Client: Which surface does this 65-residue minibinder cover? Its target is a T9SS type A sorting domain-containing protein from Phaeodactylibacter sp.

Target sequence: MLFQNQPNPFLRGTTIRFWLPEAGRADIIVTDITGKAVKLYNGFYDAGYHEIKVKAEELRGYGMYFYSLRTADYIDTRQMIYLE

Starting binder: DEEEEEEEYSRERIVRKLEKIVEEAEKALEKEEDEDDDEFARHIKKVMRETIKQLKEFLKKVASQ

In silico complex, binder last:
């Protein structure tokens, strides 16, 4: 389960939260509006709640971005907005 | 009241930035009618269209207040 990032919009950084029903491999993919992946978090995650902190300096300028939670079983995507 | 003016100015700046962000996203969608889009690219474009719609509705509500 993928949650809306907070804060949104964000100025310096934001937190992406997700919840996994069971332990497994997952990817968190940050994508810009051109469809290019700009950041990837991958690994093995336990069941339960998780947080990923995204710093603005890891992105390529202000704008609309998307973050996706991809597992073997599903993908879910939400938008986040970097302001300045 | 300087604090009220600064808060209103900051809100107006945020609205203008959101409008520009929507315009850039619309341009990206129009430019990219690519038959070679893979499943992930199509998934992202679907979310982008939904986001543009939601942001436009939000901006319309703000303008009517």
């Amino acid at each position: 389960m993928l949650f809306q990032n907070q804060p949104n919009p964000f100025l310096r950084g934001t937190t992406i939260r997700f919840w996994l029903p069971e332990a497994g491999r997952a990817d968190i993919i940050v994508t810009d509006i051109t469809g290019k992946a700009v950041k990837l978090y991958n690994g093995f995650y336990d069941a339960g709640y998780h947080e990923i902190k995204v710093k603005a300096e890891e992105l390529r300028g202000y704008g609309m971005y998307f973050y996706s939670l991809r597992t073997a079983d599903y993908i879910d995507t939400r938008q986040m907005i970097y302001l300045e | 009241d300087e604090e009220e003016e600064e808060e209103e100015y900051s809100r107006e700046r945020i609205v203008r930035k959101l409008e520009k962000i929507v315009e850039e996203a619309e341009k990206a969608l129009e430019k990219e009618e690519d038959e070679d889009d893979d499943e992930f690219a199509r998934h992202i474009k679907k979310v982008m269209r939904e986001t543009i719609k939601q942001l436009k509705e939000f901006l319309k509500k703000v303008a009517s207040q």

Consultant: Two binder helices cover a largely hydrophobic face of strands and loops, including target Ile33, Met64, Phe66, Ile81 and Leu83. Every structure and outcome here is computed, not measured.

Client: Taking the starting binder as the current lead, do the substitutions Lys17Gly and Leu18Glu push its affinity up or down?

Consultant: Down, by prediction. Glycine loses the lysine's salt bridge to target Glu84 and most of its contact with target Leu83. Binder Glu18 still meets target Ile81, but puts a charge against a hydrophobic side chain. Either change could be responsible.

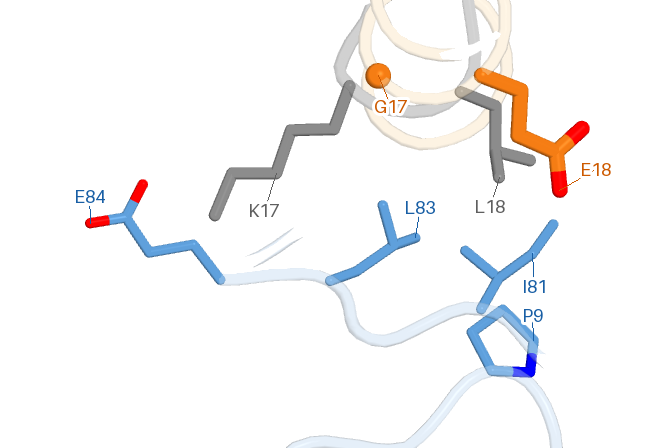
Lys17Gly and Leu18Glu, with old side chains gray, new ones orange, and target Ile81, Leu83 and Glu84 blue. Each close-up shows one of several predicted models, with close polar atoms joined by dashes; some don't hold up in repeat predictions, and the text doesn't count them.

Client: Quick check on Ala25Gly with Ile44His: gain, loss, or wash?

Consultant: A predicted loss. Binder residue 25 gives up target Met64, and glycine may also loosen the helix. The histidine keeps isoleucine's contact with target Phe66 and hydrogen-bonds to target Thr31, but that new bond does not rescue the pair.

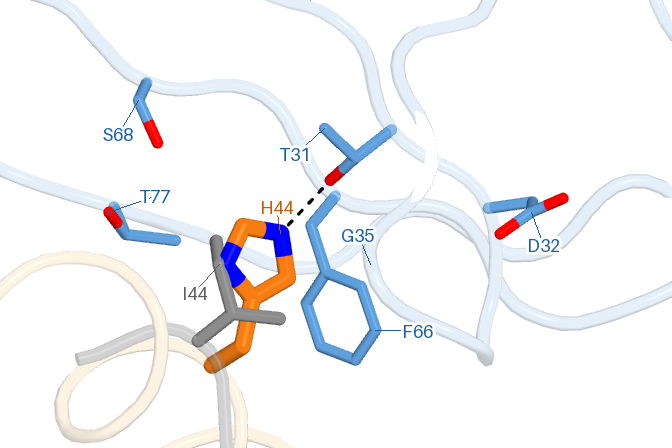
Ile44His beside target Thr31, Gly35 and Phe66.

Client: Estimate whether Asp1Asn with Phe40Glu improves, impairs, or maintains binding.

Consultant: Likely improves, and this variant becomes the current lead. The phenylalanine lies against target Ile29, Ser68 and Ile75; glutamate keeps the last of these and forms a salt bridge with target Arg70. Binder residue 1 has no lasting contact either way, so the charge pairing is the more plausible cause.

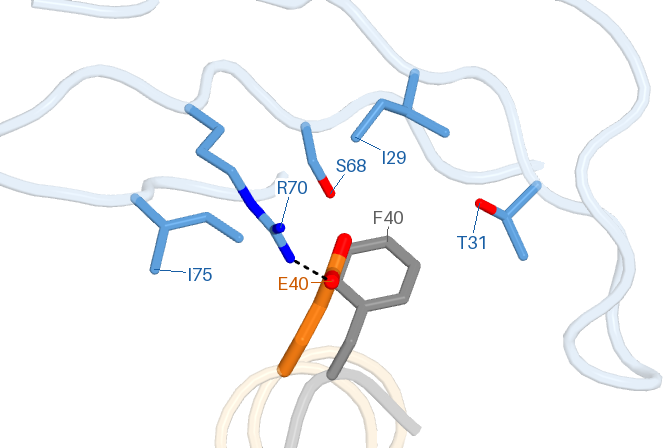
Phe40Glu among target Ile29, Ser68, Arg70 and Ile75.

Client: Does Ala28Gly with Met48Gly raise, lower, or preserve binding?

Consultant: It lowers predicted binding sharply, leaving no reliable bound arrangement. In the current lead, both residues touch target Ile33, and the methionine also reaches target Phe66. Two glycines probably strip away that packing and weaken the helices.

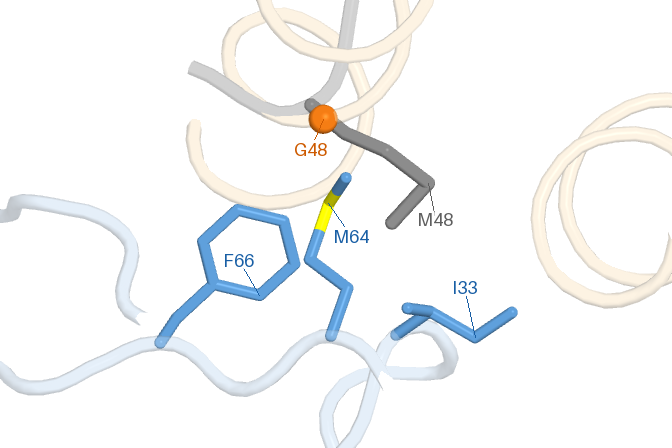
Met48Gly near target Ile33, Met64 and Phe66.

Client: In your opinion, do Glu3Leu and Lys17Gly move affinity up or down?

Consultant: Neither direction, the prediction suggests, so the current lead stays. Binder residue 3 makes no steady contact. Glycine loses the lysine's contact with target Tyr62 and its hydrogen bond to the backbone of target Leu83, apparently at little cost. That casts suspicion on Leu18Glu earlier, although the lysine's contacts differ between the two backgrounds.

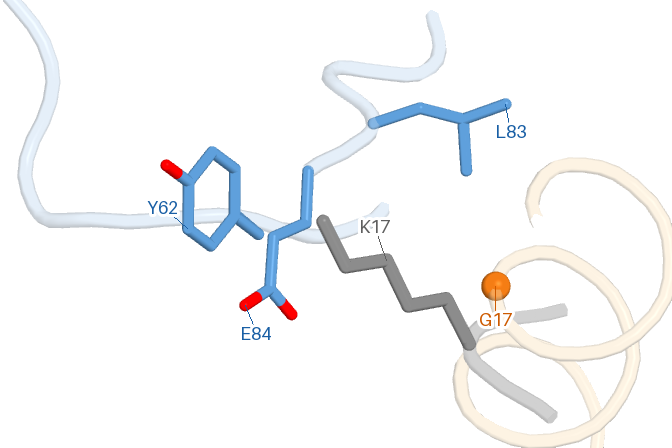
Lys17Gly beside target Tyr62, Leu83 and Glu84.

Client: Lys45Ala with Met48Gly: gain, loss, or wash?

Consultant: A large predicted loss, and the binder cannot be placed with confidence. Binder Lys45 has no regular partner on the target, whereas the methionine spans target Ile33 and Phe66. Both variants with Met48Gly fare badly, which implicates it without isolating it.

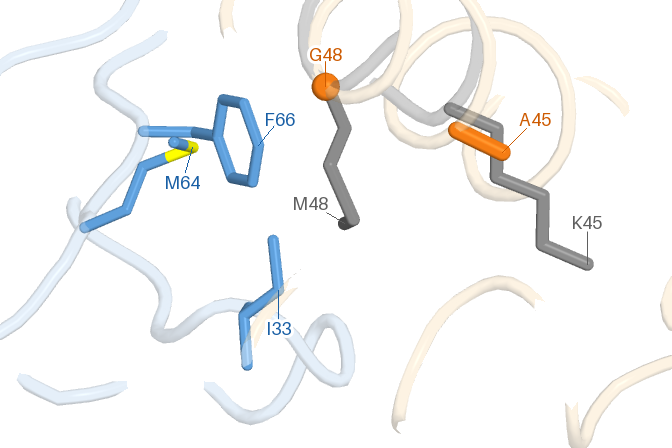
Lys45Ala and Met48Gly, with target Ile33, Met64 and Phe66.

Client: Would Leu18Met with Glu40Leu improve, impair, or maintain binding?

Consultant: It is expected to maintain it, and neither is carried forward. Methionine keeps target Leu83 and adds target Ile81. Binder Leu40 trades target Arg70 and Ile75 for target Ile29. New hydrophobic contact may offset the lost salt bridge, so the charge does not look essential.

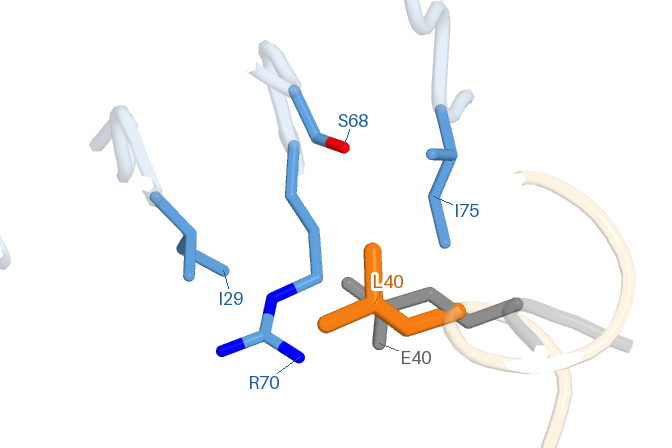
Glu40Leu among target Ile29, Arg70 and Ile75.

Client: Tell me whether Glu40Ile with Met48Leu raises, lowers, or preserves binding.

Consultant: Lowers it, as modelled. Isoleucine touches target Ile29 and Ile75 but forfeits the salt bridge. Binder Leu48 keeps target Phe66 while shifting from target Ile33 to Met64. Since the previous variant tolerates losing that bridge, I suspect the missing methionine or the fit of a beta-branched isoleucine.

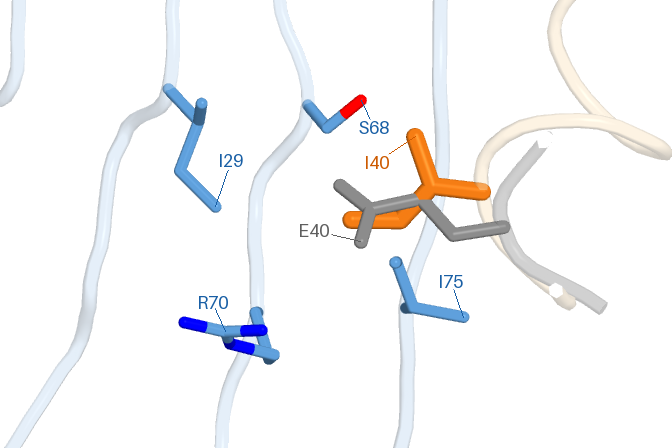
Glu40Ile near target Ile29, Arg70 and Ile75.

Client: Which way do Ile14Leu and Ala25Gly push affinity?

Consultant: Down, in the prediction. Leucine makes fuller contact with target Leu83 than isoleucine does, but binder Leu18 loses its own contact there. Glycine again lets go of target Met64, suggesting that alanine's methyl group is useful.

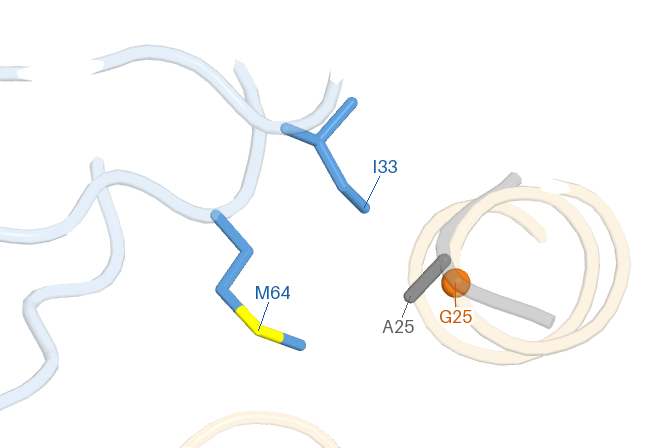
Ala25Gly beside target Ile33 and Met64.

Client: A check on Ala25Arg with Ile44Val: gain, loss, or wash?

Consultant: A heavy computed loss, with no dependable complex. The alanine sits against target Met64, where arginine may not fit. Valine also shortens a side chain that meets target Thr31 and Phe66, which could add to the damage.

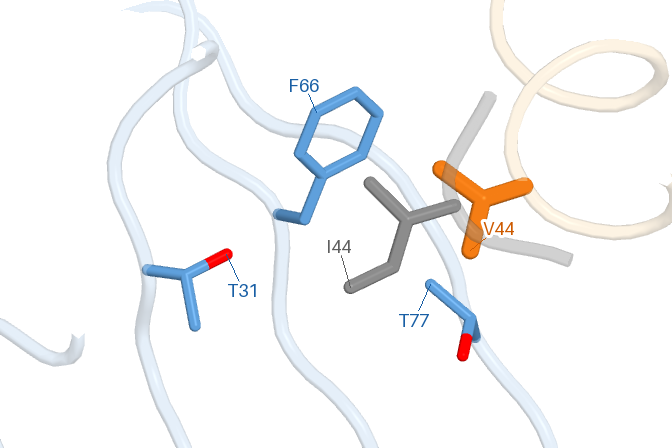
Ile44Val near target Thr31, Phe66 and Thr77.

Client: What is your estimate for Ile14Val with Ala25Met?

Consultant: It likely impairs binding severely; no convincing placement emerges. Binder Ile14 only grazes target Leu83 in the current lead, so crowding at target Met64 is the likelier explanation, even with a hydrophobic replacement for alanine.

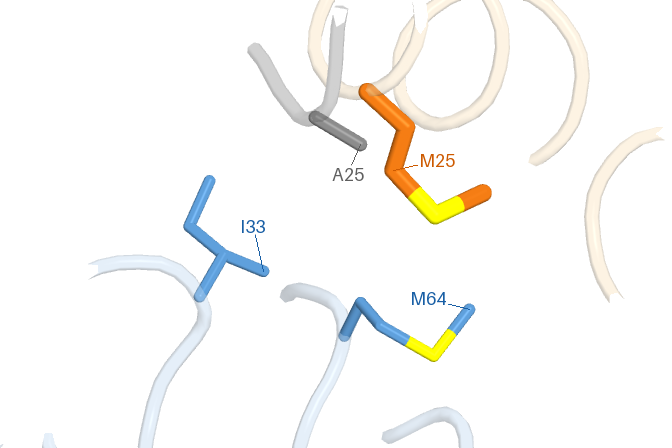
Ala25Met beside target Ile33 and Met64.

Client: Do Ala25Lys and Glu40Gly raise, lower, or preserve binding?

Consultant: They lower predicted binding greatly, and the binder's position becomes uncertain. Lysine brings length and charge to where alanine meets target Met64, while glycine removes the partner of target Arg70. Both could contribute.

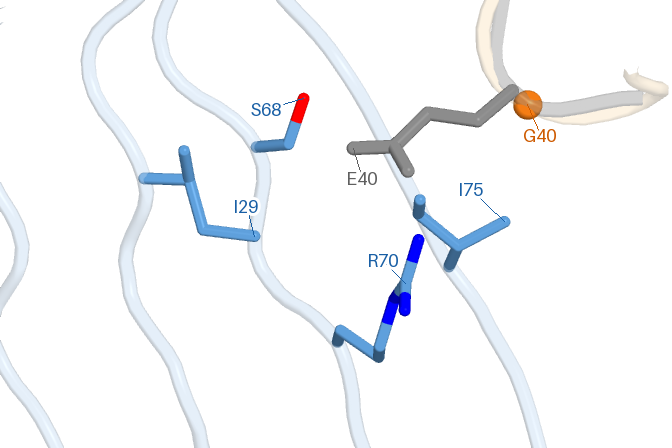
Glu40Gly, with the variant laid onto the current lead's pose, near target Ser68, Arg70 and Ile75.

Client: I'd welcome your view on Ala25Trp with Val47Asn: affinity up or down?

Consultant: Far down, by prediction, with no trustworthy structure of the complex. Tryptophan is probably too bulky for alanine's place. Asparagine also puts a polar group where valine rests on target Phe66, Thr77, Arg78 and Gln79, so the effects cannot be separated.

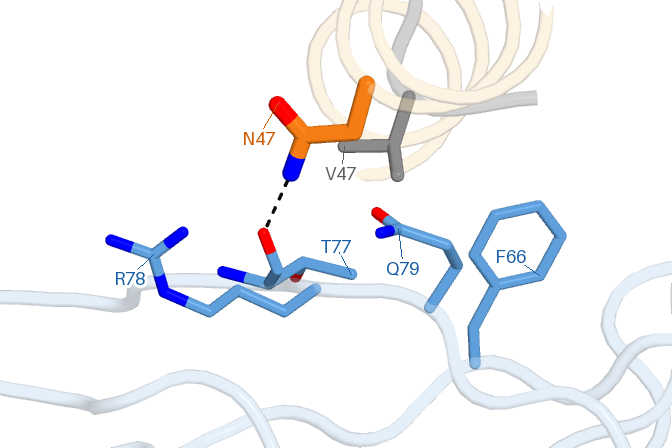
Val47Asn among target Phe66, Thr77, Arg78 and Gln79.

Client: Glu32Leu with Leu55Phe: gain, loss, or wash?

Consultant: A large predicted loss, without a settled binding mode. In the current lead, the loop glutamate only brushes target Thr34, and the leucine lightly touches target Met64 and Ile81. Such slight contacts do not explain the result.

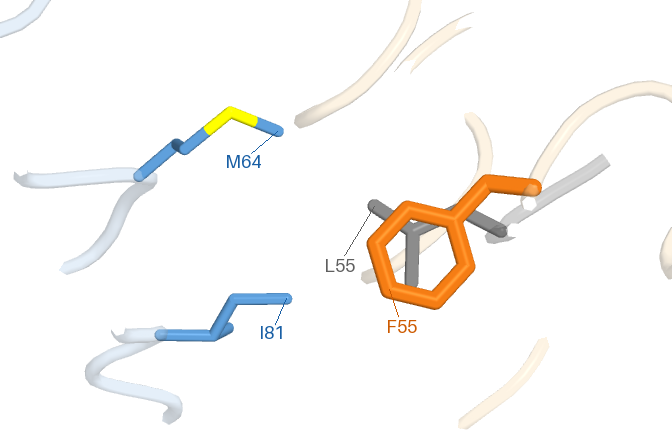
Leu55Phe near target Met64 and Ile81.

Client: Estimate whether Glu2Thr with His43Asn improves, impairs, or maintains binding.

Consultant: Likely improves, making this variant the current lead. Binder residue 2 has no steady contact before or after. Asparagine still touches target Thr77, but loses histidine's hydrogen bond to that residue's backbone and its contact with target Asp76. Meanwhile, binder Glu40 gains a hydrogen bond to target Ser68, and binder Glu39 reaches target Ile75. The smaller side chain may let its neighbours settle closer.

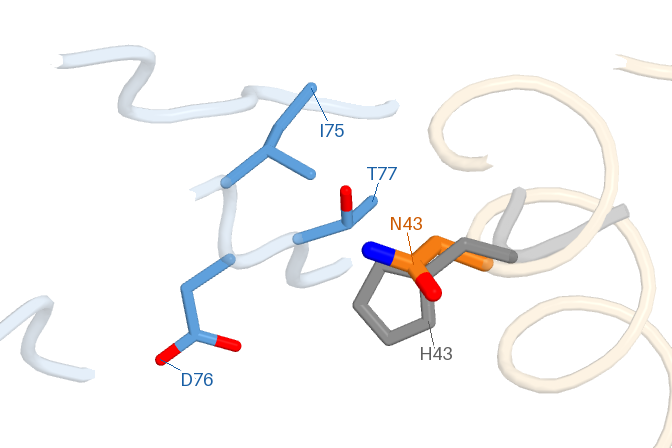
His43Asn beside target Ile75, Asp76 and Thr77.

Client: Does Ile44Thr with Leu55Phe raise, lower, or preserve binding?

Consultant: It lowers modelled binding sharply. Threonine keeps target Phe66 but loses target Thr31, while phenylalanine retains target Ile81. Elsewhere, binder Leu18 and Asn43 lose contacts, and the hydrogen bond to target Ser68 disappears. Added polarity at binder position 44 or bulk at 55 may disturb how the helices sit.

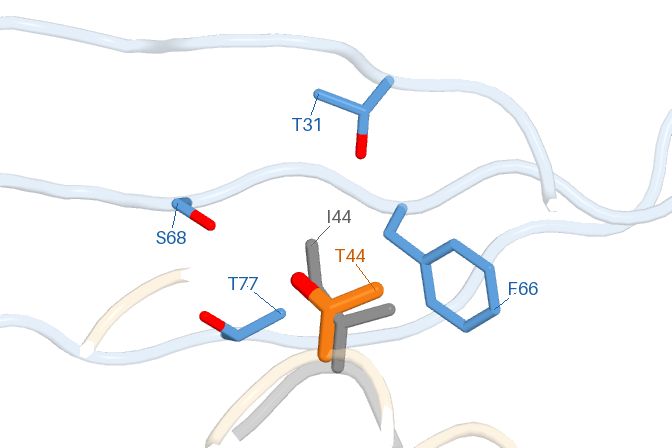
Ile44Thr among target Thr31, Phe66, Ser68 and Thr77.

Client: Which design is best overall?

Consultant: The one carrying Asp1Asn, Glu2Thr, Phe40Glu and His43Asn. It is predicted to bind far better than the start, with a confidently modelled interface.

Final binder: NTEEEEEEYSRERIVRKLEKIVEEAEKALEKEEDEDDDEEARNIKKVMRETIKQLKEFLKKVASQ

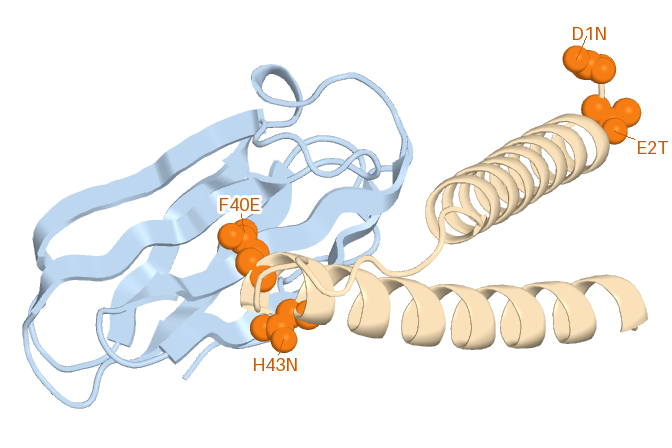
The final complex, with the target pale blue, the binder pale orange, and side chains that differ from the start as orange spheres.

Client: So what does this target want from a binder?

Consultant: The predictions favor a hydrophobic centre, with binder Ile44, Val47 and Met48 around target Phe66, and binder Ile21, Ala25 and Thr51 against target Met64. Binder Ala28 and Leu55 extend it to target Ile33 and Ile81, and binder position 18 accepts leucine or methionine. At the edge, they favor binder Glu40 facing target Arg70 and Ser68, with a compact Asn43 nearby, although leucine at 40 can be tolerated and binder Lys17 looks dispensable.

They disfavor glycine or large side chains at binder position 25, glycine at 48, phenylalanine at 55, and polar replacements at 18, 44 or 47. Because every variant pairs two substitutions, each of these preferences remains an inference.